Our target is small ribosomal subunit protein bS16 from Francisella tularensis subsp. tularensis.

Here is its sequence: MVVIRMARGGAKKRPFYRIVVADKRSPRDGRFIEKLGFFNPLAKGGEERLKLDVAKAEAWLAKGAQPSDRVASLIKEAKKAA

And here is the 70-residue minibinder we started from: GEEEYDEEDAAEDIRLLIRGMIEYIREVLEEAAKKGKKFSAAVIAKIRDIIKIYIDVIIDTIEDAEERAQ

Folding the sequences together gives this model.
């Protein structure tokens, strides 16, 4: 089963989130098929907080990838910002 | 290496997410104040979008922690 989900990256006390396409059986913070973007909640200055390749995300959804509820919401938000 | 992600790590991440949200909202309000100190519909919509994004990630953090506890 192919899913689109968030994977926590970064270090202790430095949360950083990748938005990834992965096999459902893989650990959330393990291997993934493709990175679609990120969310950096502690971004400052000119750093981007949210970046998501909506075209790639929608292509994977069309192939039957299943987004988590939170990723589905983030895709909607990314489309509004476009 | 061998670091585990546990409920205390999730709680700390949630605290940092809330702090980041507040600081981002403050940046938006400070920028708006420089431009005339008006609460416009655009500023309000931006703040609403910020809150939505951060809450979505907080919920995901909770769900991830619950999955790992099983």
């Amino acid at each position: 089963m192919v899913v689109i989900r968030m994977a926590r990256g970064g270090a202790k006390k430095r949360p950083f989130y990748r938005i990834v396409v992965a096999d459902k059986r893989s650990p959330r913070d393990g291997r993934f098929i493709e990175k679609l973007g990120f969310f950096n909640p502690l971004a400052k200055g000119g750093e981007e907080r949210l970046k998501l390749d909506v075209a790639k995300a929608e292509a994977w959804l069309a192939k039957g990838a299943q987004p988590s509820d939170r990723v589905a919401s983030l895709i909607k938000e990314a489309k509004k910002a476009a | 290496g061998e670091e585990e992600y546990d409920e205390e790590d999730a709680a700390e991440d949630i605290r940092l997410l809330i702090r980041g949200m507040i600081e981002y909202i403050r940046e938006v309000l400070e920028e708006a104040a420089k431009k005339g100190k008006k609460f416009s519909a655009a500023v309000i919509a931006k703040i609403r979008d910020i809150i939505k994004i951060y809450i979505d990630v907080i919920i995901d953090t909770i769900e991830d922690a619950e999955e790992r506890a099983q």

All structures and changes in binding were predicted by computation, and none was checked by measurement.

Trial 1 combined D13T, G20W and E67K, and in the prediction they seemed to hurt binding. The binder's Asp13 had formed a salt bridge with the target's Arg8, whereas threonine hydrogen-bonded to the backbone of target Lys13. The new Trp20 lay against target Leu42 and Lys44, and Lys67 gave up the salt bridge that glutamate had made with target Arg28. The whole binder also shifted. Perhaps the lost charge pairs outweighed the added packing, but we could not single out one replacement. The starting design remained the current lead.

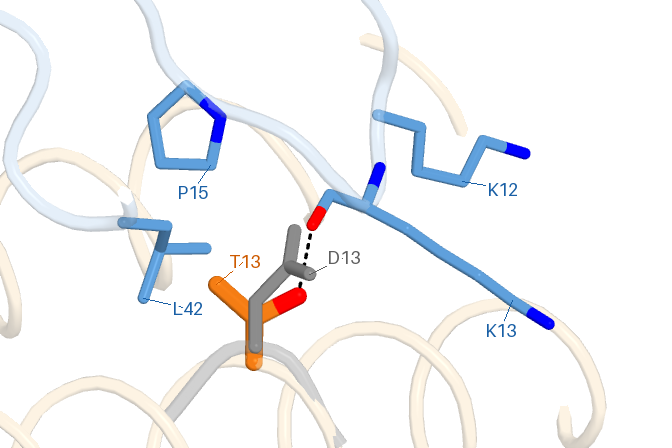
D13T near target Lys12, Lys13, Pro15 and Leu42, with the old binder laid onto the new pose, the old side chain in gray, the new in orange and target residues in blue. Here and below, any dashes link polar atoms that lie close in one sampled model; the text follows the consensus of the predictions, so the two can differ.

Swapped into the current lead in trial 2, E63D did not appreciably alter predicted binding. The binder's Glu63 had only grazed the target's Arg70, and the shorter aspartate did the same. With the charge preserved and so little contact at stake, there was probably little to lose in this design. The replacement was not kept.

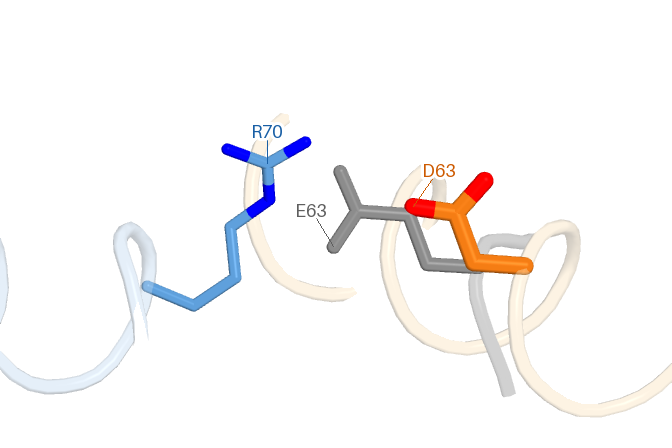
E63D beside the target's Arg70.

With L16R, D56Q and T61W in trial 3, affinity was expected to fall sharply. In the current lead, Leu16 had rested on the target's Lys13 and Pro15, Asp56 had lain against its Arg70, and Thr61 had hydrogen-bonded to its Tyr17. The variant could not be placed reliably on the target, so there were no new contacts to inspect. A bulky tryptophan might not have fitted where threonine sat, but that was only a guess.

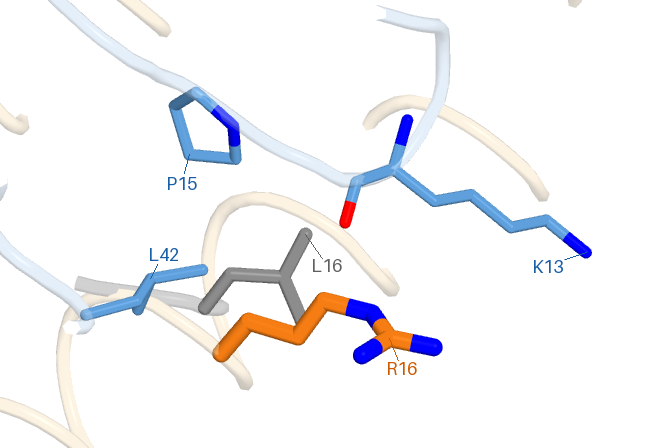
L16R with the target's Lys13, Pro15 and Leu42.

Trial 4 brought L16R, D56Q and I59N, which seemed neutral for modelled binding. The binder's Arg16 kept leucine's packing and added a hydrogen bond to the backbone of target Lys13. Its Gln56 stayed on target Arg70 and hydrogen-bonded to Ser73, while Asn59 lost isoleucine's hold on that arginine. Two of these replacements had also appeared in trial 3, which cast suspicion on T61W there, although it was not tested alone. The current lead stood.

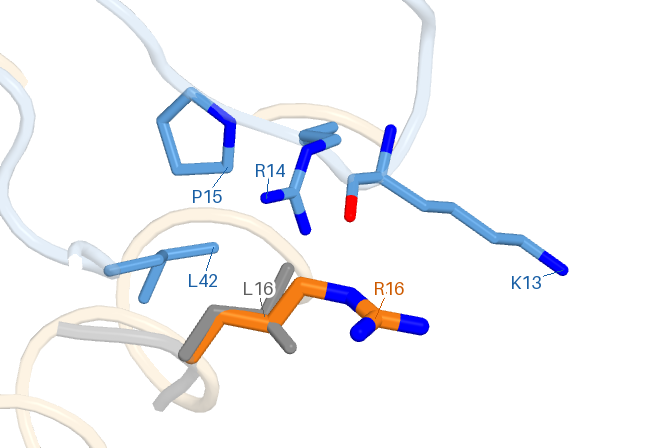
L16R among the target's Lys13, Arg14, Pro15 and Leu42.

Introduced together in trial 5, Y5E, K52R and T61V impaired predicted binding. Tyr5, in the binder's opening loop, had leaned on the target's Arg8, and glutamate found no lasting partner. On the second helix, position 52 made only glancing contact as either lysine or arginine, and Val61 traded threonine's hydrogen bond to target Tyr17 for packing against it. Losing the tyrosine was a plausible cost, but this trial could not separate the three.

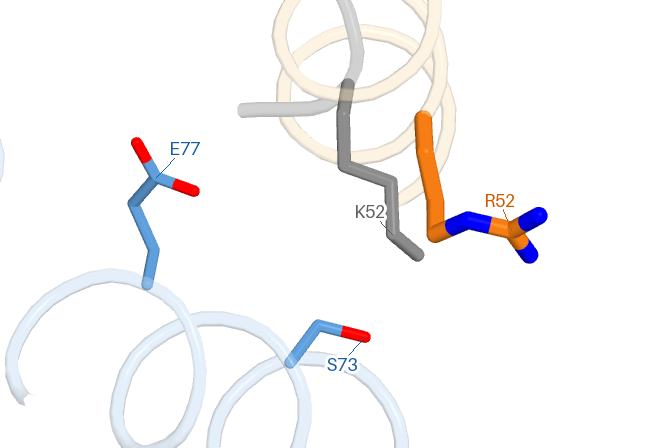
K52R near the target's Ser73 and Glu77.

Given Y24W, I53M and D64Q in trial 6, affinity was expected to stay put. The binder's Trp24 lay on target Arg49, as tyrosine had. Ile53 had touched the target's Phe39, Leu74 and Glu77, but methionine kept only Glu77. Gln64 still rested against target Arg28, without the charge for aspartate's salt bridge. New backbone hydrogen bonds to target Lys12 may have offset these losses, though the contacts did not clearly explain the tie. Nothing was carried forward.

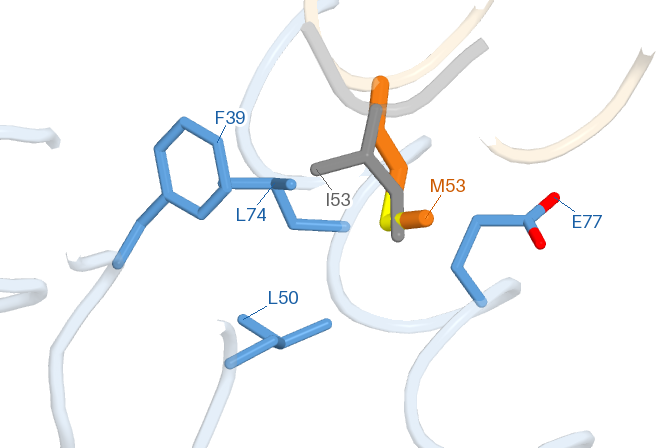
I53M with the target's Phe39, Leu50, Leu74 and Glu77.

On to trial 7 and I59L, which seemed to make no real difference to computed binding. The binder's Ile59 had packed against the target's Arg70, and leucine merely brushed it. That suggested the contact was a modest one, in keeping with the tolerance of Asn59 in trial 4. Isoleucine stayed.

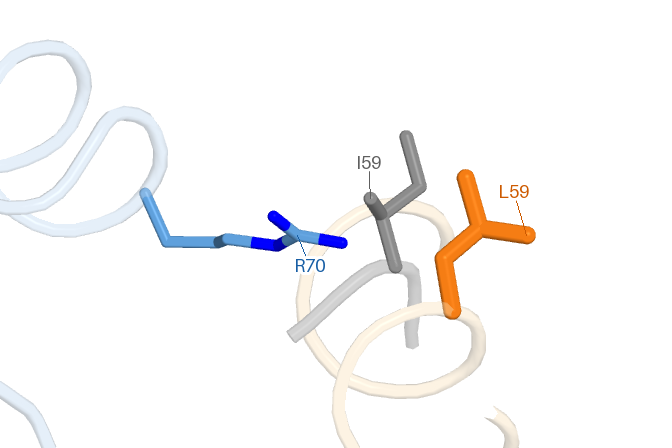
I59L beside the target's Arg70.

Placed alone in the current lead in trial 8, Y24W left predicted binding about the same. At this position on the binder's first helix, both tyrosine and tryptophan lay against the target's Arg49. Aromatic rings generally pair well with arginine's flat charged group, and the larger ring apparently offered nothing extra. Tyrosine was retained.

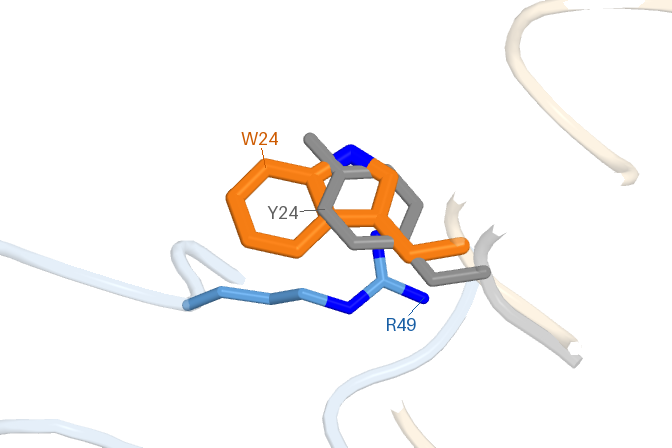
Y24W beside the target's Arg49.

With D60E in trial 9, affinity was expected to hold steady. The binder's Asp60 had touched target Met6 and formed a salt bridge with Arg28. The longer glutamate bridged to both Arg28 and Arg70 of the target, but left Met6, and the binder's Glu67 lost its own bridge to Arg28. It looked like an even exchange, and it was not adopted. An added salt bridge has to be weighed against whatever moves around it.

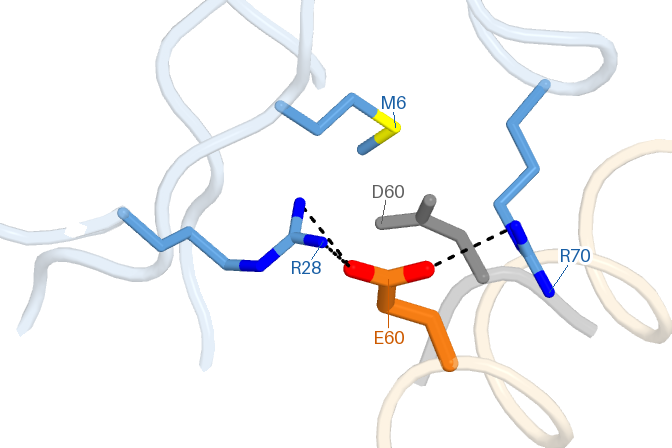
D60E with the target's Met6, Arg28 and Arg70.

Trial 10, L16E, seemed neutral for binding in the model. Glutamate rested on the target's Lys13 and Pro15 just as leucine had, and formed no salt bridge with the lysine. Since arginine had packed there too, this position on the binder's first helix probably used the carbon stem of its side chain, with little preference for charge. The current lead was unchanged.

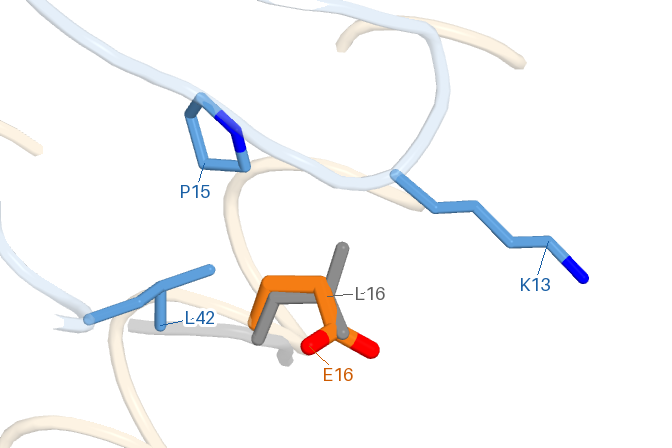
L16E near the target's Lys13, Pro15 and Leu42.

Swapped in together for trial 11, D13Q, Y24V and D60E severely impaired predicted binding. No trustworthy arrangement of the complex emerged, so we could reason only from what had been removed. The binder's Asp13 had supplied a negative charge to target Arg8, and its Tyr24 a ring to target Arg49. D60E had been harmless alone, which pointed toward one or both of the other replacements, or toward the combination.

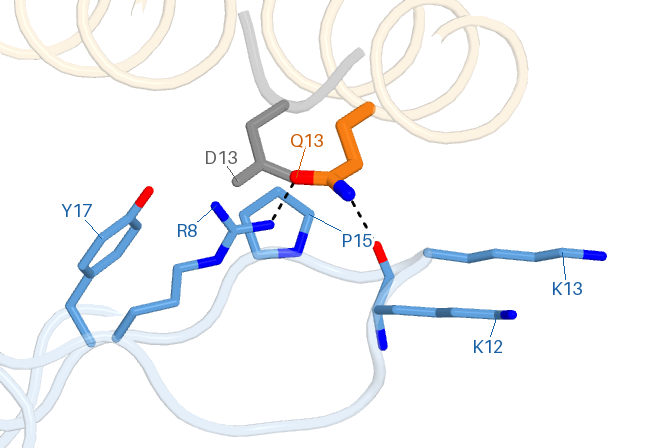
D13Q among the target's Arg8, Lys12, Lys13, Pro15 and Tyr17.

With D56I in trial 12, affinity was expected to rise substantially. Asp56, on the binder's second helix, had packed only against the target's Arg70. Isoleucine kept that contact and extended it to Ser73 and Leu74 along the target helix. You might have thought an acid belonged beside an arginine, but this aspartate had made no salt bridge. The likely explanation was that a branched hydrophobic side chain covered the surface better and avoided the cost of stripping water from a charge. Polar glutamine, in trial 4, had reached Ser73 but not Leu74. The D56I design became the current lead.

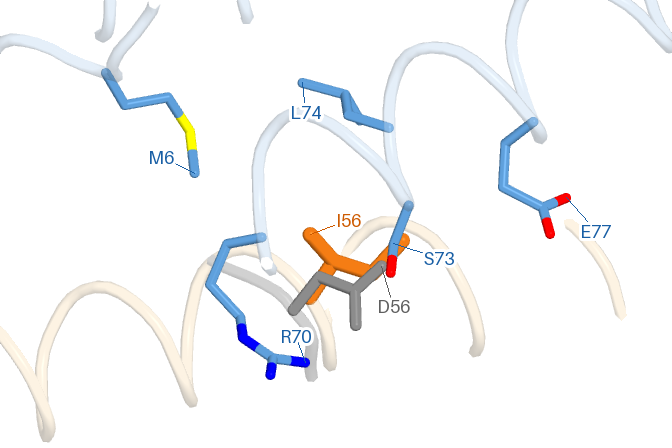
D56I with the target's Met6, Arg70, Ser73, Leu74 and Glu77.

Trial 13 added Y5E, E12Q and I53L to that design, and they seemed to hurt modelled binding. The binder's Tyr5 had only skimmed target Arg8 here, and glutamate again held on to nothing. Position 12 stayed at the fringe of the interface. Leu53 kept isoleucine's contacts with target Phe39 and Leu50 but lost Glu77, and salt bridges to target Lys12 and Lys80 disappeared elsewhere. Y5E had now featured in two setbacks, each time in company. None of the three was kept.

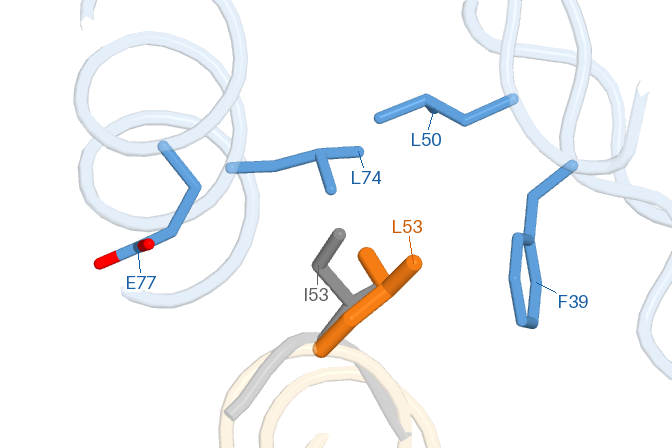
I53L with the target's Phe39, Leu50, Leu74 and Glu77.

Built into the current lead in trial 14, E12T, A41K and T61V slightly boosted predicted binding. The binder's Thr12 hardly reached target Lys13, like the glutamate before it, and position 41 had no stable contact either way. The visible change was at position 61, where threonine by now only grazed target Tyr17 and valine settled against it. Valine has a methyl in place of threonine's hydroxyl, which could suit an aromatic neighbour. Still, T61V had also been part of the weaker design in trial 5, so the small gain belonged to the trio. All three were carried forward.

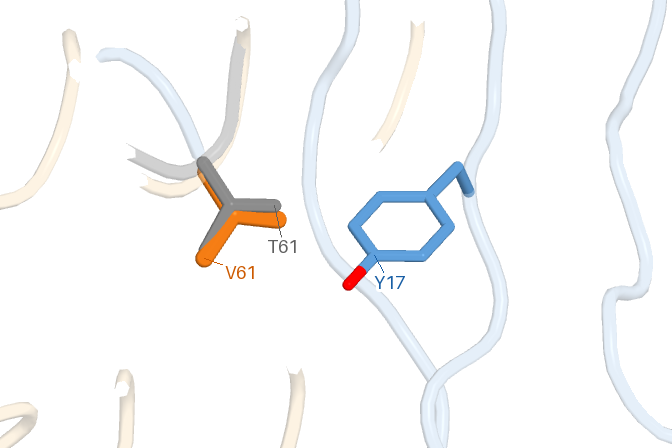
T61V beside the target's Tyr17.

When E63D returned in trial 15, affinity was expected to decrease. In the current lead, Glu63 both packed against the target's Arg70 and formed a salt bridge with it. Aspartate kept the bridge but lost the packing, and the binder's Asp60 lost its bridge to target Arg28. Remember that this replacement had been neutral in trial 2, when position 63 was scarcely engaged. Side-chain length apparently mattered once the contact had formed, and glutamate stayed.

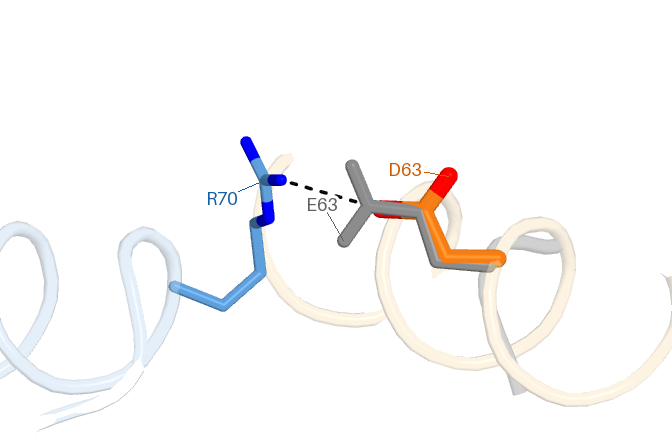
E63D next to the target's Arg70.

Trial 16, E27Y, seemed to help computed binding. Glu27, on the binder's first helix, had formed a salt bridge with the target's Arg49. Tyrosine instead lay on Gly45 and Gly46 in a target loop. Glycines leave the backbone accessible to a flat ring, and that fit was probably worth more than the salt bridge, which had come and gone in earlier trials with little effect. This design became the current lead.

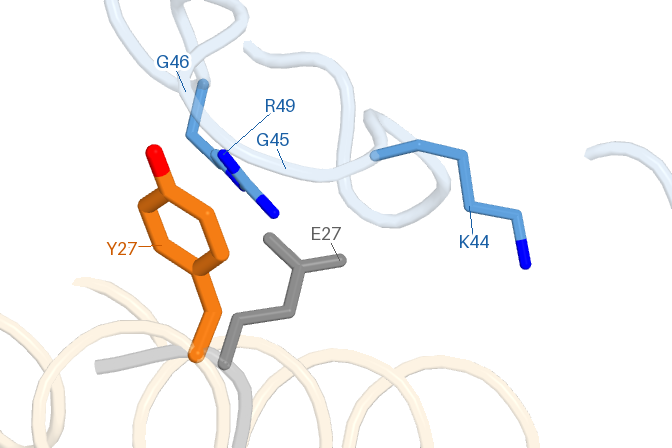
E27Y with the target's Lys44, Gly45, Gly46 and Arg49.

Swapped in by itself in trial 17, Y5E impaired predicted binding. The binder's Tyr5 had rested on the target's Arg8, and glutamate made no persistent contact, despite carrying the opposite charge to arginine. The ring apparently supplied packing that another acid in this already acidic stretch could not replace. The result also supported our suspicion about trials 5 and 13. Tyrosine was kept.

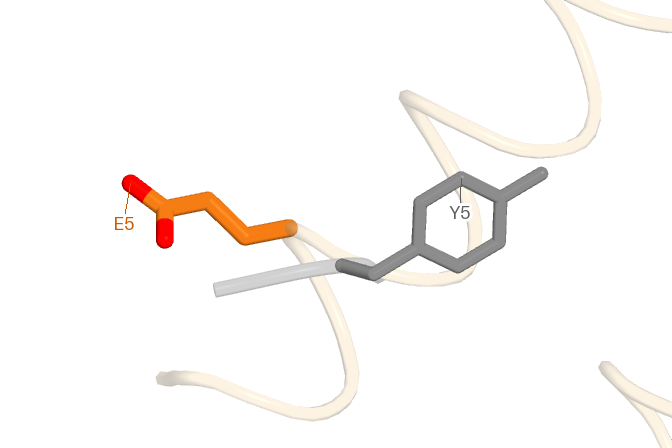
Y5E, with the old binder laid onto the new pose and no target residue near enough to be drawn.

With D13V in trial 18, affinity was expected to drop. The binder's Asp13 had paired with target Arg8 and packed against Pro15, whereas valine made only faint contact with the target's Arg8 and Tyr17. The binder's Val61 also came away from Tyr17. Threonine and glutamine at position 13 had likewise appeared in weaker designs, so the common thread was plausibly the missing negative charge. The replacement was dropped.

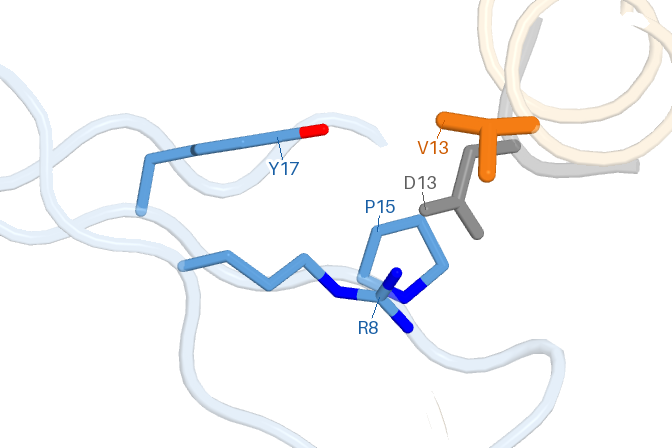
D13V near the target's Arg8, Pro15 and Tyr17.

The best design overall was therefore the one from trial 16, carrying E12T, E27Y, A41K, D56I and T61V. It was predicted to bind far better than the starting design, with a confidently modelled interface.

Here is its sequence: GEEEYDEEDAATDIRLLIRGMIEYIRYVLEEAAKKGKKFSKAVIAKIRDIIKIYIIVIIDVIEDAEERAQ

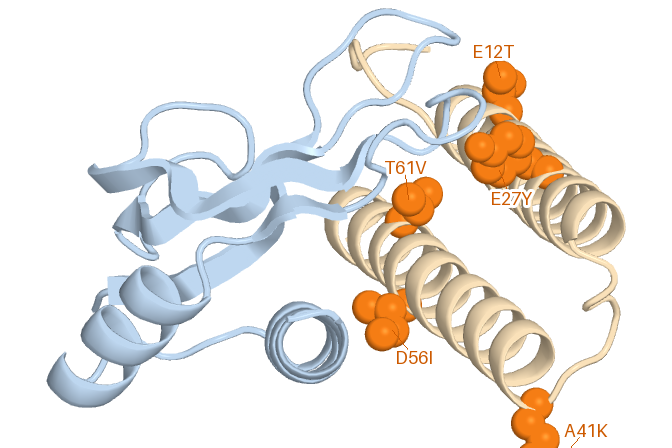
The whole final complex, with the target in pale blue, the binder in pale orange and the side chains that differ from the start as orange spheres.

So what did this target want from a binder? Above all, the predictions favored a hydrophobic face on the second helix. Ile56, against the target's Arg70, Ser73 and Leu74, gave the largest gain. Beside it, the binder's Ile53, Tyr54 and Val57 gathered around target Phe39, although the latter two were never varied. Its Val61 met target Tyr17, where a small side chain appeared preferable. Acids bordered this face, with the binder's Asp60, Asp64 and Glu67 pairing with target Arg28, and its Glu63 with target Arg70.

Along the opening loop and first helix, the predictions favored Tyr5 and Asp13 against the target's Arg8, and Tyr27 against its Gly45 and Gly46. Either tyrosine or tryptophan served at binder position 24, facing target Arg49, and positions 16 and 59 were fairly forgiving.

They argued against glutamate at binder position 5, removing the acid at 13, shortening an engaged Glu63 and, less certainly, adding bulk at 61. Although this site was rich in arginine and lysine, both single replacements that improved predicted binding exchanged an acid for an uncharged side chain that packed well. The predictions favored keeping acids where they held a dependable partner, as Asp13 did, and covering the nearby surfaces with hydrophobic or aromatic side chains that fitted them.